Scientist: The target is RNA polymerase subunit sigma-70 from Bacteroidota, from the family that guides the polymerase to promoters. The chosen site is awkward: helices studded with lysines and arginines, greasy patches between them, and a small loop with exposed backbone. How can one nanobody satisfy charge, grease and bare backbone at once?

Target sequence: MYAMTKEEKQKRFTLFLKEHQGIIRKLCRGYSNNVEDFEDNVQEVHYQLWKSIDRFEERSSAGTWVYRLTLNVCLYNLSKRKKRVDYPMEGKVVTELADAKHEFFREDGPVRILYDSIALLKPIERTIIMLYLEKKEHAVIAEVVGLSVSNVGVKVNRIKKKLKEIVNERLAGNVE

Starting nanobody: EVQLVESGGGLVQAGGSLRLSCVASGITGDLEIMAWYRQPPGNERDWVATIDGDDKNYADSVKGRFTVSRDNAKNTLYLQMNSLEPEDTATYYCWDWDREIWGQGTLVTVSS

A model of the two together, with the target as the first chain:
């Protein structure tokens, strides 16, 4: 395949972002603790997509390819951030991080409770449930996370029950 | 401190075999959901295989040639690679989903 012109590459890139930016940002949100990490993850995904769009193979759907690329970026950066968090921080820093997270999300009521509840799940569970809530078929989820379709089905059911319990507890605390 | 250390990489001719190991140290409890990834030169890191209990899954490009397994007594994850092809040339990494850590990687080079 010959190299695309800059104009053709820009059009293809814009089309991929228009179709997939929502899920890219949601996945990055699930793996980010603050605005800086979120923006870094999203920007790195955009960069990798731009760099790799000429090499896109059609063996999997464009969606699955973008989701895997997004997940790979997030997992790499998550590992790096875990090393930073291993060093204790003072309470003021923790308070500032909490304030920044609050402003960043700017969501009220049930939506905020949902995302806070998802953040309590194990990393693979977060990916599974976020794709499920985006109406992706179990087969697509399975391909993205590297599990069998039947295992994904079992995990979706368990995650839904766990999430319902967490959300209900948080709603009971927030009724007032 | 929890660490994953891969070993077993090297130079092998096409059609050959290698067995990679990933030893987890500093852990409490069992290994749960574990995966192998590989990064070919100049490309992004690609998924290779995942093991979750008895559930083993493989990328299409390696099905039938690679086998993932583990020995919980040794906290070790394995990747048996048979019928190797030049396209399998990459740095191979193990990933622990629950502990959110990568190994340092082991280089596999398959010559034609």
């Amino acid at each position: 395949m010959y190299a695309m012109t800059k104009e053709e590459k820009q059009k293809r890139f814009t089309l991929f972002l228009k179709e997939h930016q929502g899920i890219i940002r949601k996945l990055c949100r699930g793996y980010s603790n603050n605005v800086e990490d979120f923006e870094d993850n999203v920007q790195e995904v955009h960069y990798q997509l731009w760099k790799s769009i000429d090499r896109f193979e059609e063996r999997s759907s464009a969606g699955t390819w973008v989701y895997r690329l997004t997940l790979n970026v997030c997992l790499y950066n998550l590992s790096k951030r875990k090393k930073r968090v291993d060093y204790p921080m003072e309470g003021k820093v923790v308070t500032e991080l909490a304030d920044a997270k609050h402003e960043f999300f700017r969501e009220d009521g049930p939506v905020r409770i949902l995302y806070d509840s998802i953040a309590l799940l194990k990393p693979i569970e977060r990916t599974i449930i976020m794709l499920y809530l985006e109406k992706k078929e179990h087969a697509v989820i399975a391909e993205v996370v590297g599990l069998s379709v039947s295992n994904v089905g079992v995990k979706v059911n368990r995650i839904k029950k766990k999430l319902k319990e967490i959300v209900n507890e948080r709603l009971a605390g927030n009724v007032e | 401190e929890v660490q994953l250390v891969e070993s077993g990489g090297g130079l092998v001719q096409a059609g050959g075999s290698l067995r990679l190991s990933c030893v987890a140290s500093g852990i409490t409890g069992d290994l749960e959901i574990m995966a192998w990834y590989r990064q070919p030169p100049g490309n992004e890191r690609d998924w290779v295989a995942t093991i979750d209990g008895d559930d083993k899954n493989y990328a299409d490009s390696v099905k039938g040639r690679f086998t993932v397994s583990r020995d919980n007594a040794k906290n070790t994850l394995y990747l048996q690679m048979n019928s190797l092809e030049p396209e399998d040339t990459a740095t191979y990494y193990c990933w622990d989903w629950d502990r959110e850590i990568w190994g340092q990687g082991t280089l596999v080079t398959v010559s034609s």

Residues are numbered sequentially along each chain. What does the nanobody do at the start?

Colleague: Its acids face the basic residues: D52 in CDR2 pairs with the target's K155, and D98 and E32 with K122. In CDR3, W95 and W97 cover the target's L75, and W97 also reaches L71, P123 and I124. T50, D55 and N57 in CDR2 line the loop at G146, L147 and S148. All of this, structures and outcomes alike, is computed; no experiment has tested any of it.

Scientist: Take D52Y and D55E, both in CDR2.

Colleague: Together they are predicted to impair binding severely, so the starting design stays the best design so far. D52 hydrogen-bonds to the target's N151 and forms a salt bridge with K155. Y52 keeps only a hydrogen bond and packing at K155, probably a poor trade because tyrosine carries no negative charge. E55 keeps D55's contacts with S148 and N151.

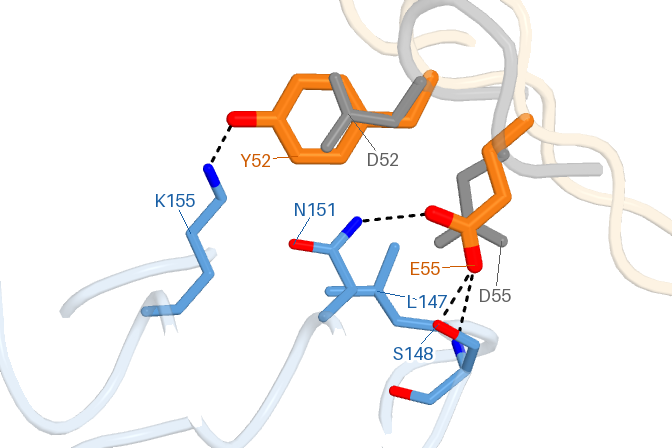
D52Y and D55E near the target's L147, S148, N151 and K155, with old side chains gray, new ones orange and target residues blue. Each close-up shows one of several predicted models, with close polar atoms joined by dashes; the text follows the consensus of the predictions, so the two can differ.

Scientist: What about I33Y in CDR1 with W97Y in CDR3?

Colleague: Predicted binding is much weaker, and neither replacement is kept. I33 packs on the target's I124, while W97 spans L71, L75, P123 and I124. With both tyrosines the model finds no reliable placement, so their contacts can't be read. One possible reason is that tyrosine is bulkier and more polar than the isoleucine at 33.

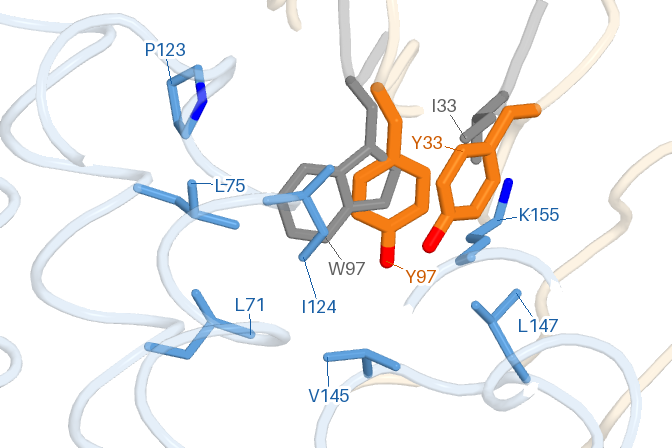
I33Y and W97Y near the target's L71, L75, P123, I124, V145, L147 and K155.

Scientist: D55E again, now with D98I in CDR3?

Colleague: Predicted affinity falls steeply, and the best design so far is unchanged. E55 again holds the target's S148 and N151 as D55 does. D98 has a salt bridge with the target's K122, which I98 scarcely meets, and the binder's E32 lets go of K122 too. Isoleucine likely suits this spot badly because it has no charge to offer a lysine.

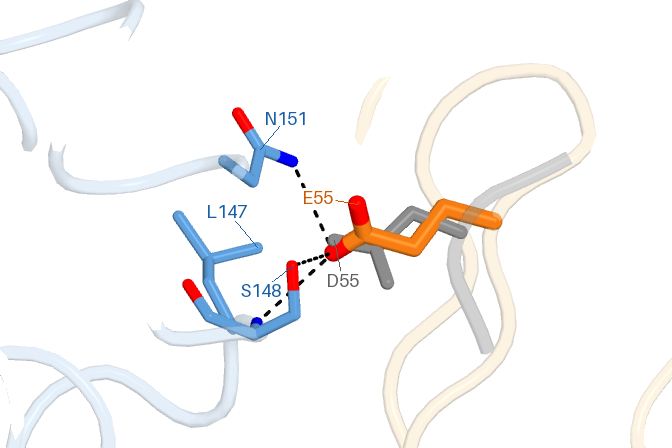
D55E near the target's L147, S148 and N151.

Scientist: Now N57W in CDR2 and I101S in CDR3.

Colleague: This pair is predicted to diminish binding greatly, so it is dropped. N57 packs on the target's G146 and L147; I101 only grazes S79 and K82. The modelled complex is too uncertain to show what W57 or S101 does instead. Tryptophan may simply be too large beside that loop.

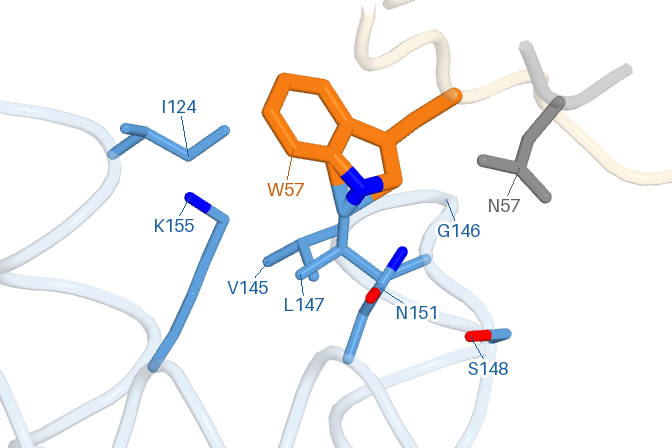
N57W near the target's I124, V145, G146, L147, S148, N151 and K155.

Scientist: And I33T with W95S?

Colleague: Predicted binding is far weaker; the starting design still leads. T33 has only slight contact with the target's L147 and K155, and S95 has no lasting contact, where W95 packs on L75. The nanobody shifts, and W97 trades L71, L75 and P123 for L147. Serine is probably too small and polar to replace tryptophan's greasy surface.

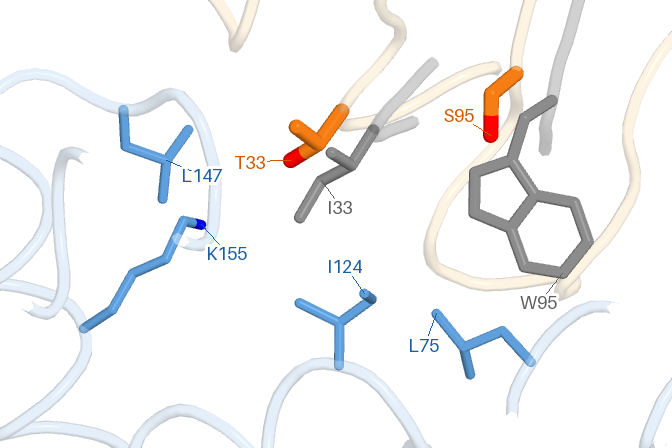
I33T and W95S near the target's L75, I124, L147 and K155.

Scientist: Consider three together: I33M, D52E and N57R.

Colleague: Predicted affinity decreases by a wide margin, and none is carried forward. The starting residues touch the target's I124 (I33), N151 and K155 (D52), and G146 and L147 (N57). No trustworthy arrangement emerges for the trio. E52 keeps the negative charge, but R57 adds a positive one to an already basic site, which may hurt.

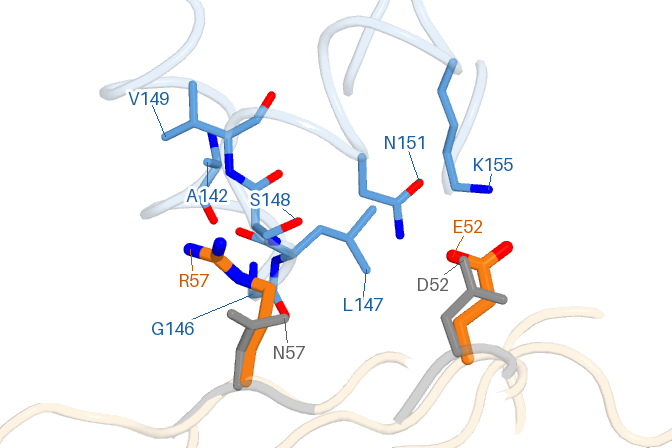
D52E and N57R, laid onto the earlier design's pose, near the target's A142, G146, L147, S148, V149, N151 and K155.

Scientist: T50Y, W95M and W97S?

Colleague: That set is predicted to impair binding badly, so the best design so far stands. T50's side chain hydrogen-bonds to the backbone of the target's G146, and the two tryptophans cover L75 and its neighbors. The new contacts can't be assigned with confidence. Methionine is greasy but lacks tryptophan's broad aromatic face, which may matter at 95.

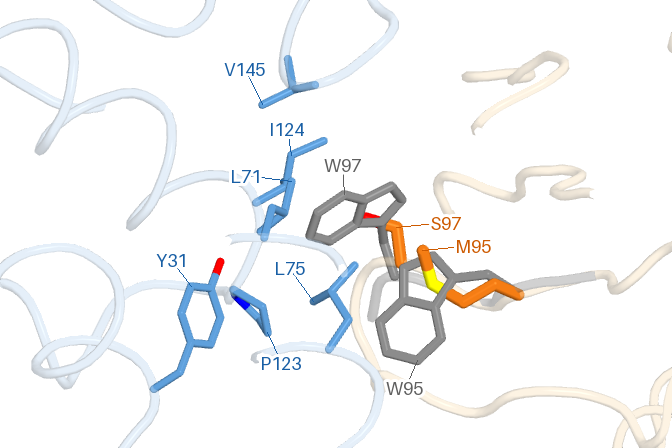
W95M and W97S, laid onto the earlier design's pose, near the target's Y31, L71, L75, P123, I124 and V145.

Scientist: I33F with N57K?

Colleague: Predicted binding is much weaker, and both are left out. The nanobody lands elsewhere: F33 packs on the target's P110, K164 and V167, and K57 on L171 and A172, so the original contacts at I124, G146 and L147 are gone. Lysine's positive charge may be unwelcome at the basic original site.

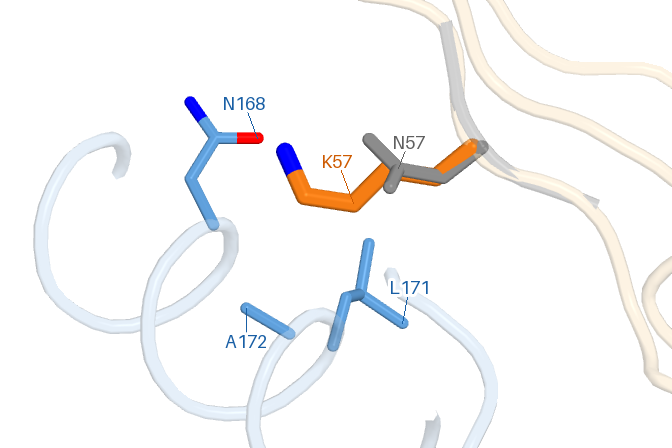
N57K near the target's N168, L171 and A172, with the old binder laid onto the new pose.

Scientist: I33Y once more, but with K56P in CDR2.

Colleague: Predicted affinity drops heavily, and the starting design remains the reference. Y33 still packs on the target's I124 and adds K155. Position 56 has no steady contact before or after. Elsewhere, E32 loses K122, and D55 loses its hydrogen bonds to N151 and the backbone of S148. Tyrosine's extra bulk may disturb these neighbors, though proline could also be responsible.

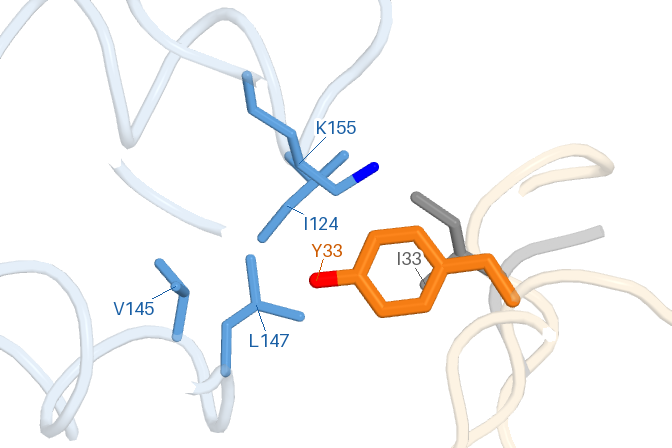
I33Y near the target's I124, V145, L147 and K155.

Scientist: D55E with W97A?

Colleague: The pair is predicted to diminish binding strongly, so nothing changes in the best design so far. D55 normally serves the target's S148 and N151, and W97 the patch from L71 to I124. Here the modelled interface is unreliable. Alanine leaves very little side chain at 97, neither a broad surface nor a polar group, a plausible cause.

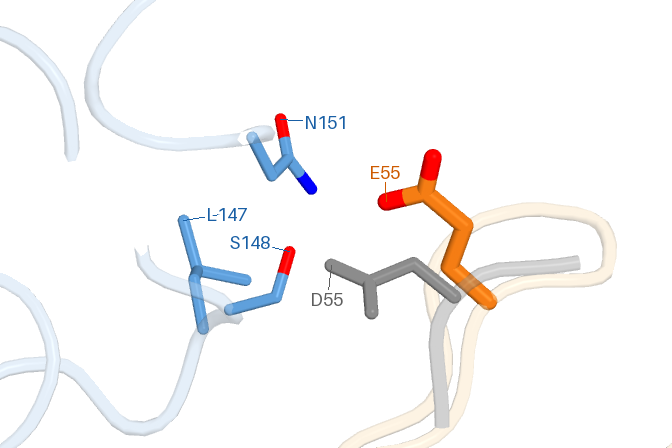
D55E, laid onto the earlier design's pose, near the target's L147, S148 and N151.

Scientist: I33V, T50I and D98E?

Colleague: This trio is predicted to improve binding clearly, and all three replacements are carried forward. V33 touches the target's I124 and L147 only lightly. I50 gives up T50's hydrogen bond but still packs on G146. E98 leaves K122 and brushes P123, yet stays negative. Meanwhile the framework gains: D46 forms a salt bridge with the target's R68 and a hydrogen bond to N72, and W47 packs on R68. The new charge pairing may outweigh what is lost, including E100's salt bridge with R126. Credit can't be divided among the three.

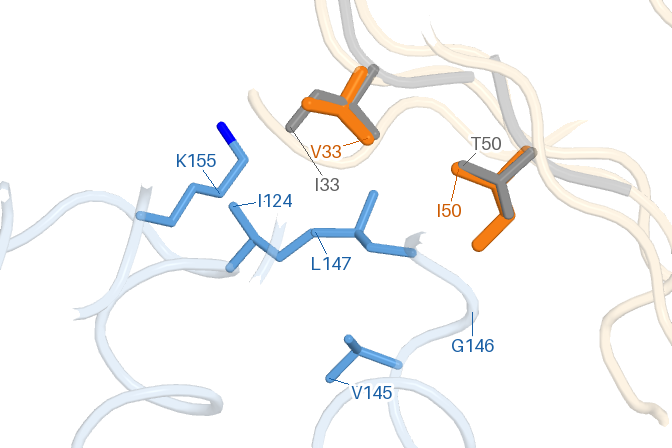
I33V and T50I near the target's I124, V145, G146, L147 and K155.

Scientist: On that new best, try D52H, D55N and W95F.

Colleague: Predicted binding is far weaker, so the V33, I50, E98 design stays in front. D52 and D55 hold the target's N151, with K155 and S148 on either side, and W95 packs on L75. No dependable pose shows what replaces them. The loss of negative charge near K155 is a likely factor, since asparagine is neutral and histidine mostly so.

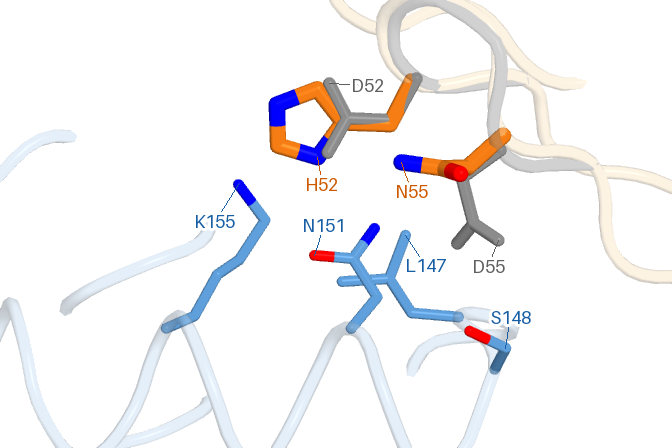
D52H and D55N, laid onto the earlier design's pose, near the target's L147, S148, N151 and K155.

Scientist: R99I and E100D, side by side in CDR3?

Colleague: Predicted affinity falls a long way, and neither is adopted. R99's backbone hydrogen bond to the target's K82 disappears, leaving I99 in faint contact. D100 gains a salt bridge with K82 and keeps P123 but loses L78, perhaps because aspartate is shorter. E32 also gains salt bridges, with K155 and R158, while W47 loses E143. The contacts don't clearly explain so large a drop.

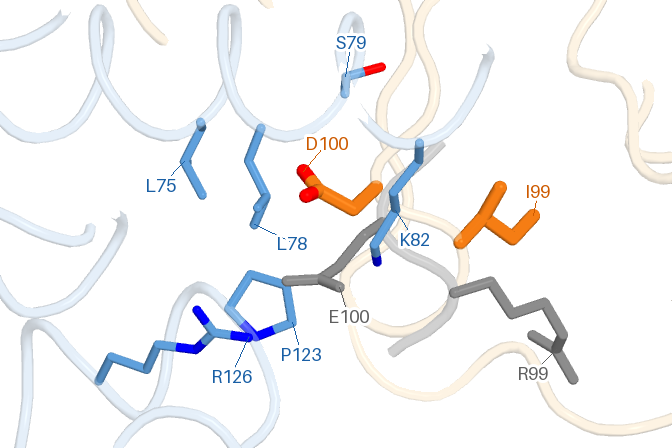
R99I and E100D near the target's L75, L78, S79, K82, P123 and R126.

Scientist: W97D with R99K?

Colleague: Predicted binding is stronger, a clear gain, and both replacements join the best design so far. D97 gives up the target's L71 and L75 but still packs on P123 and I124, and its side chain hydrogen-bonds to the backbone of I124. That polar bond may repay the lost greasy surface. K99 keeps the backbone hydrogen bond to K82. W95 now also packs on P123, and E44 reaches S52. The two effects aren't separated.

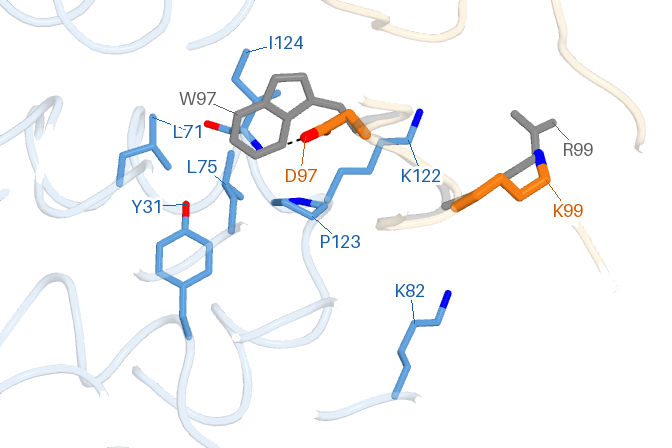
W97D and R99K near the target's Y31, L71, L75, K82, K122, P123 and I124.

Scientist: What if M34V in CDR1 comes with I50T and D97W, two returns to starting residues?

Colleague: They are predicted to impair binding strongly, so I50 and D97 stay. Position 34 has no steady contact either way. T50 regains its hydrogen bond to the backbone of the target's G146, W97 recovers L71 and L75, and E98 pairs with K122. But D46 loses its salt bridge with R68, and W47 its hydrogen bonds to the backbone of E143 and V144. Those polar losses probably cost more than the packing returns.

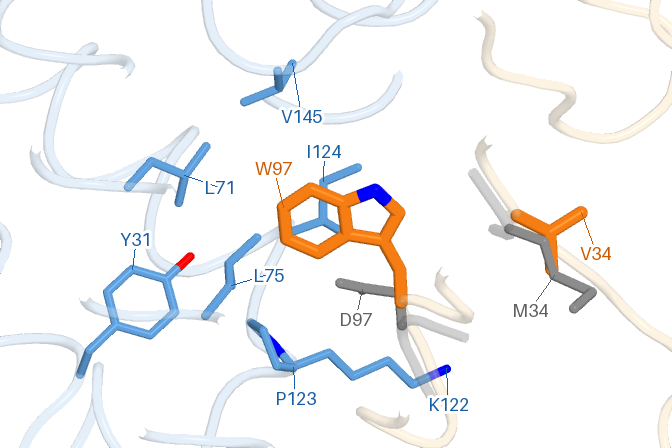
M34V and D97W near the target's Y31, L71, L75, K122, P123, I124 and V145.

Scientist: And I50T and D97W with N57T instead?

Colleague: Predicted affinity again decreases sharply, and the best design so far is retained. T57 keeps the hydrogen bond to the backbone of the target's G146, with its packing moved to L147 and S148. E100 gains K82. The same D46 and W47 bonds vanish, so the shared pair, I50T with D97W, is the likelier culprit, though which half matters stays open.

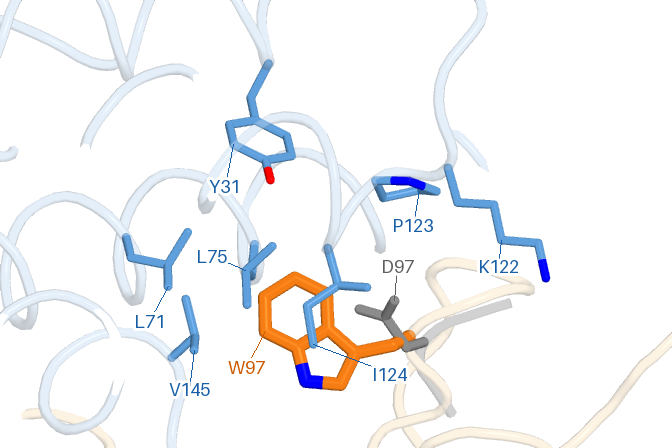
D97W near the target's Y31, L71, L75, K122, P123, I124 and V145.

Scientist: Which design comes out on top?

Colleague: The one with I33V, T50I, W97D, D98E and R99K. Its predicted binding is far stronger than the starting design's.

Final nanobody: EVQLVESGGGLVQAGGSLRLSCVASGITGDLEVMAWYRQPPGNERDWVAIIDGDDKNYADSVKGRFTVSRDNAKNTLYLQMNSLEPEDTATYYCWDDEKEIWGQGTLVTVSS

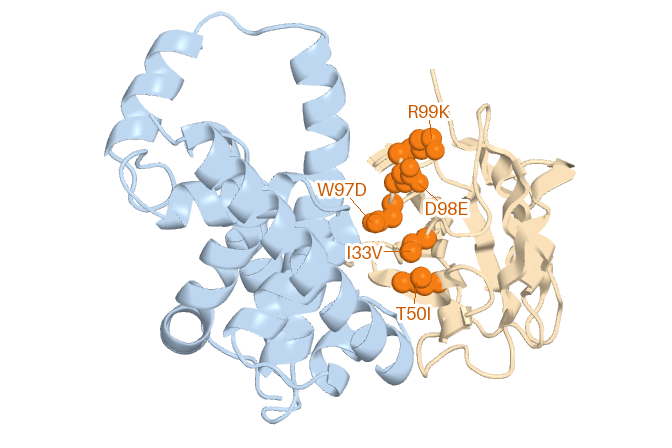
The whole final complex, target pale blue and binder pale orange, with side chains that differ from the start as orange spheres.

Scientist: So what does this target want from a binder?

Colleague: The predictions favor acids facing its basic residues: D52 at K155, D46 at R68, E44 at R55 and E100 at R126. Every replacement tried at 52 and 55 sits in a weaker design, even E55, which can keep D55's contacts, so aspartate looks the safer choice at both. At 98, glutamate is accepted and isoleucine isn't.

Around the loop, they favor a compact, greasy residue at 50 and asparagine at 57; tryptophan, arginine, lysine and threonine at 57 all appear in weaker designs. At 33, small and greasy valine does well, while bulkier or more polar choices don't. W95 should keep its broad aromatic surface over L75 and P123. At 97, aspartate with its bond to I124's backbone is favored over tryptophan, at least alongside I50. At 99, lysine is accepted, while isoleucine comes with a loss.

What to avoid is neutralizing the acids, adding positive charge at 57, or shrinking W95. Most of these replacements were tried in combination, so each lesson is a lean, not a proof.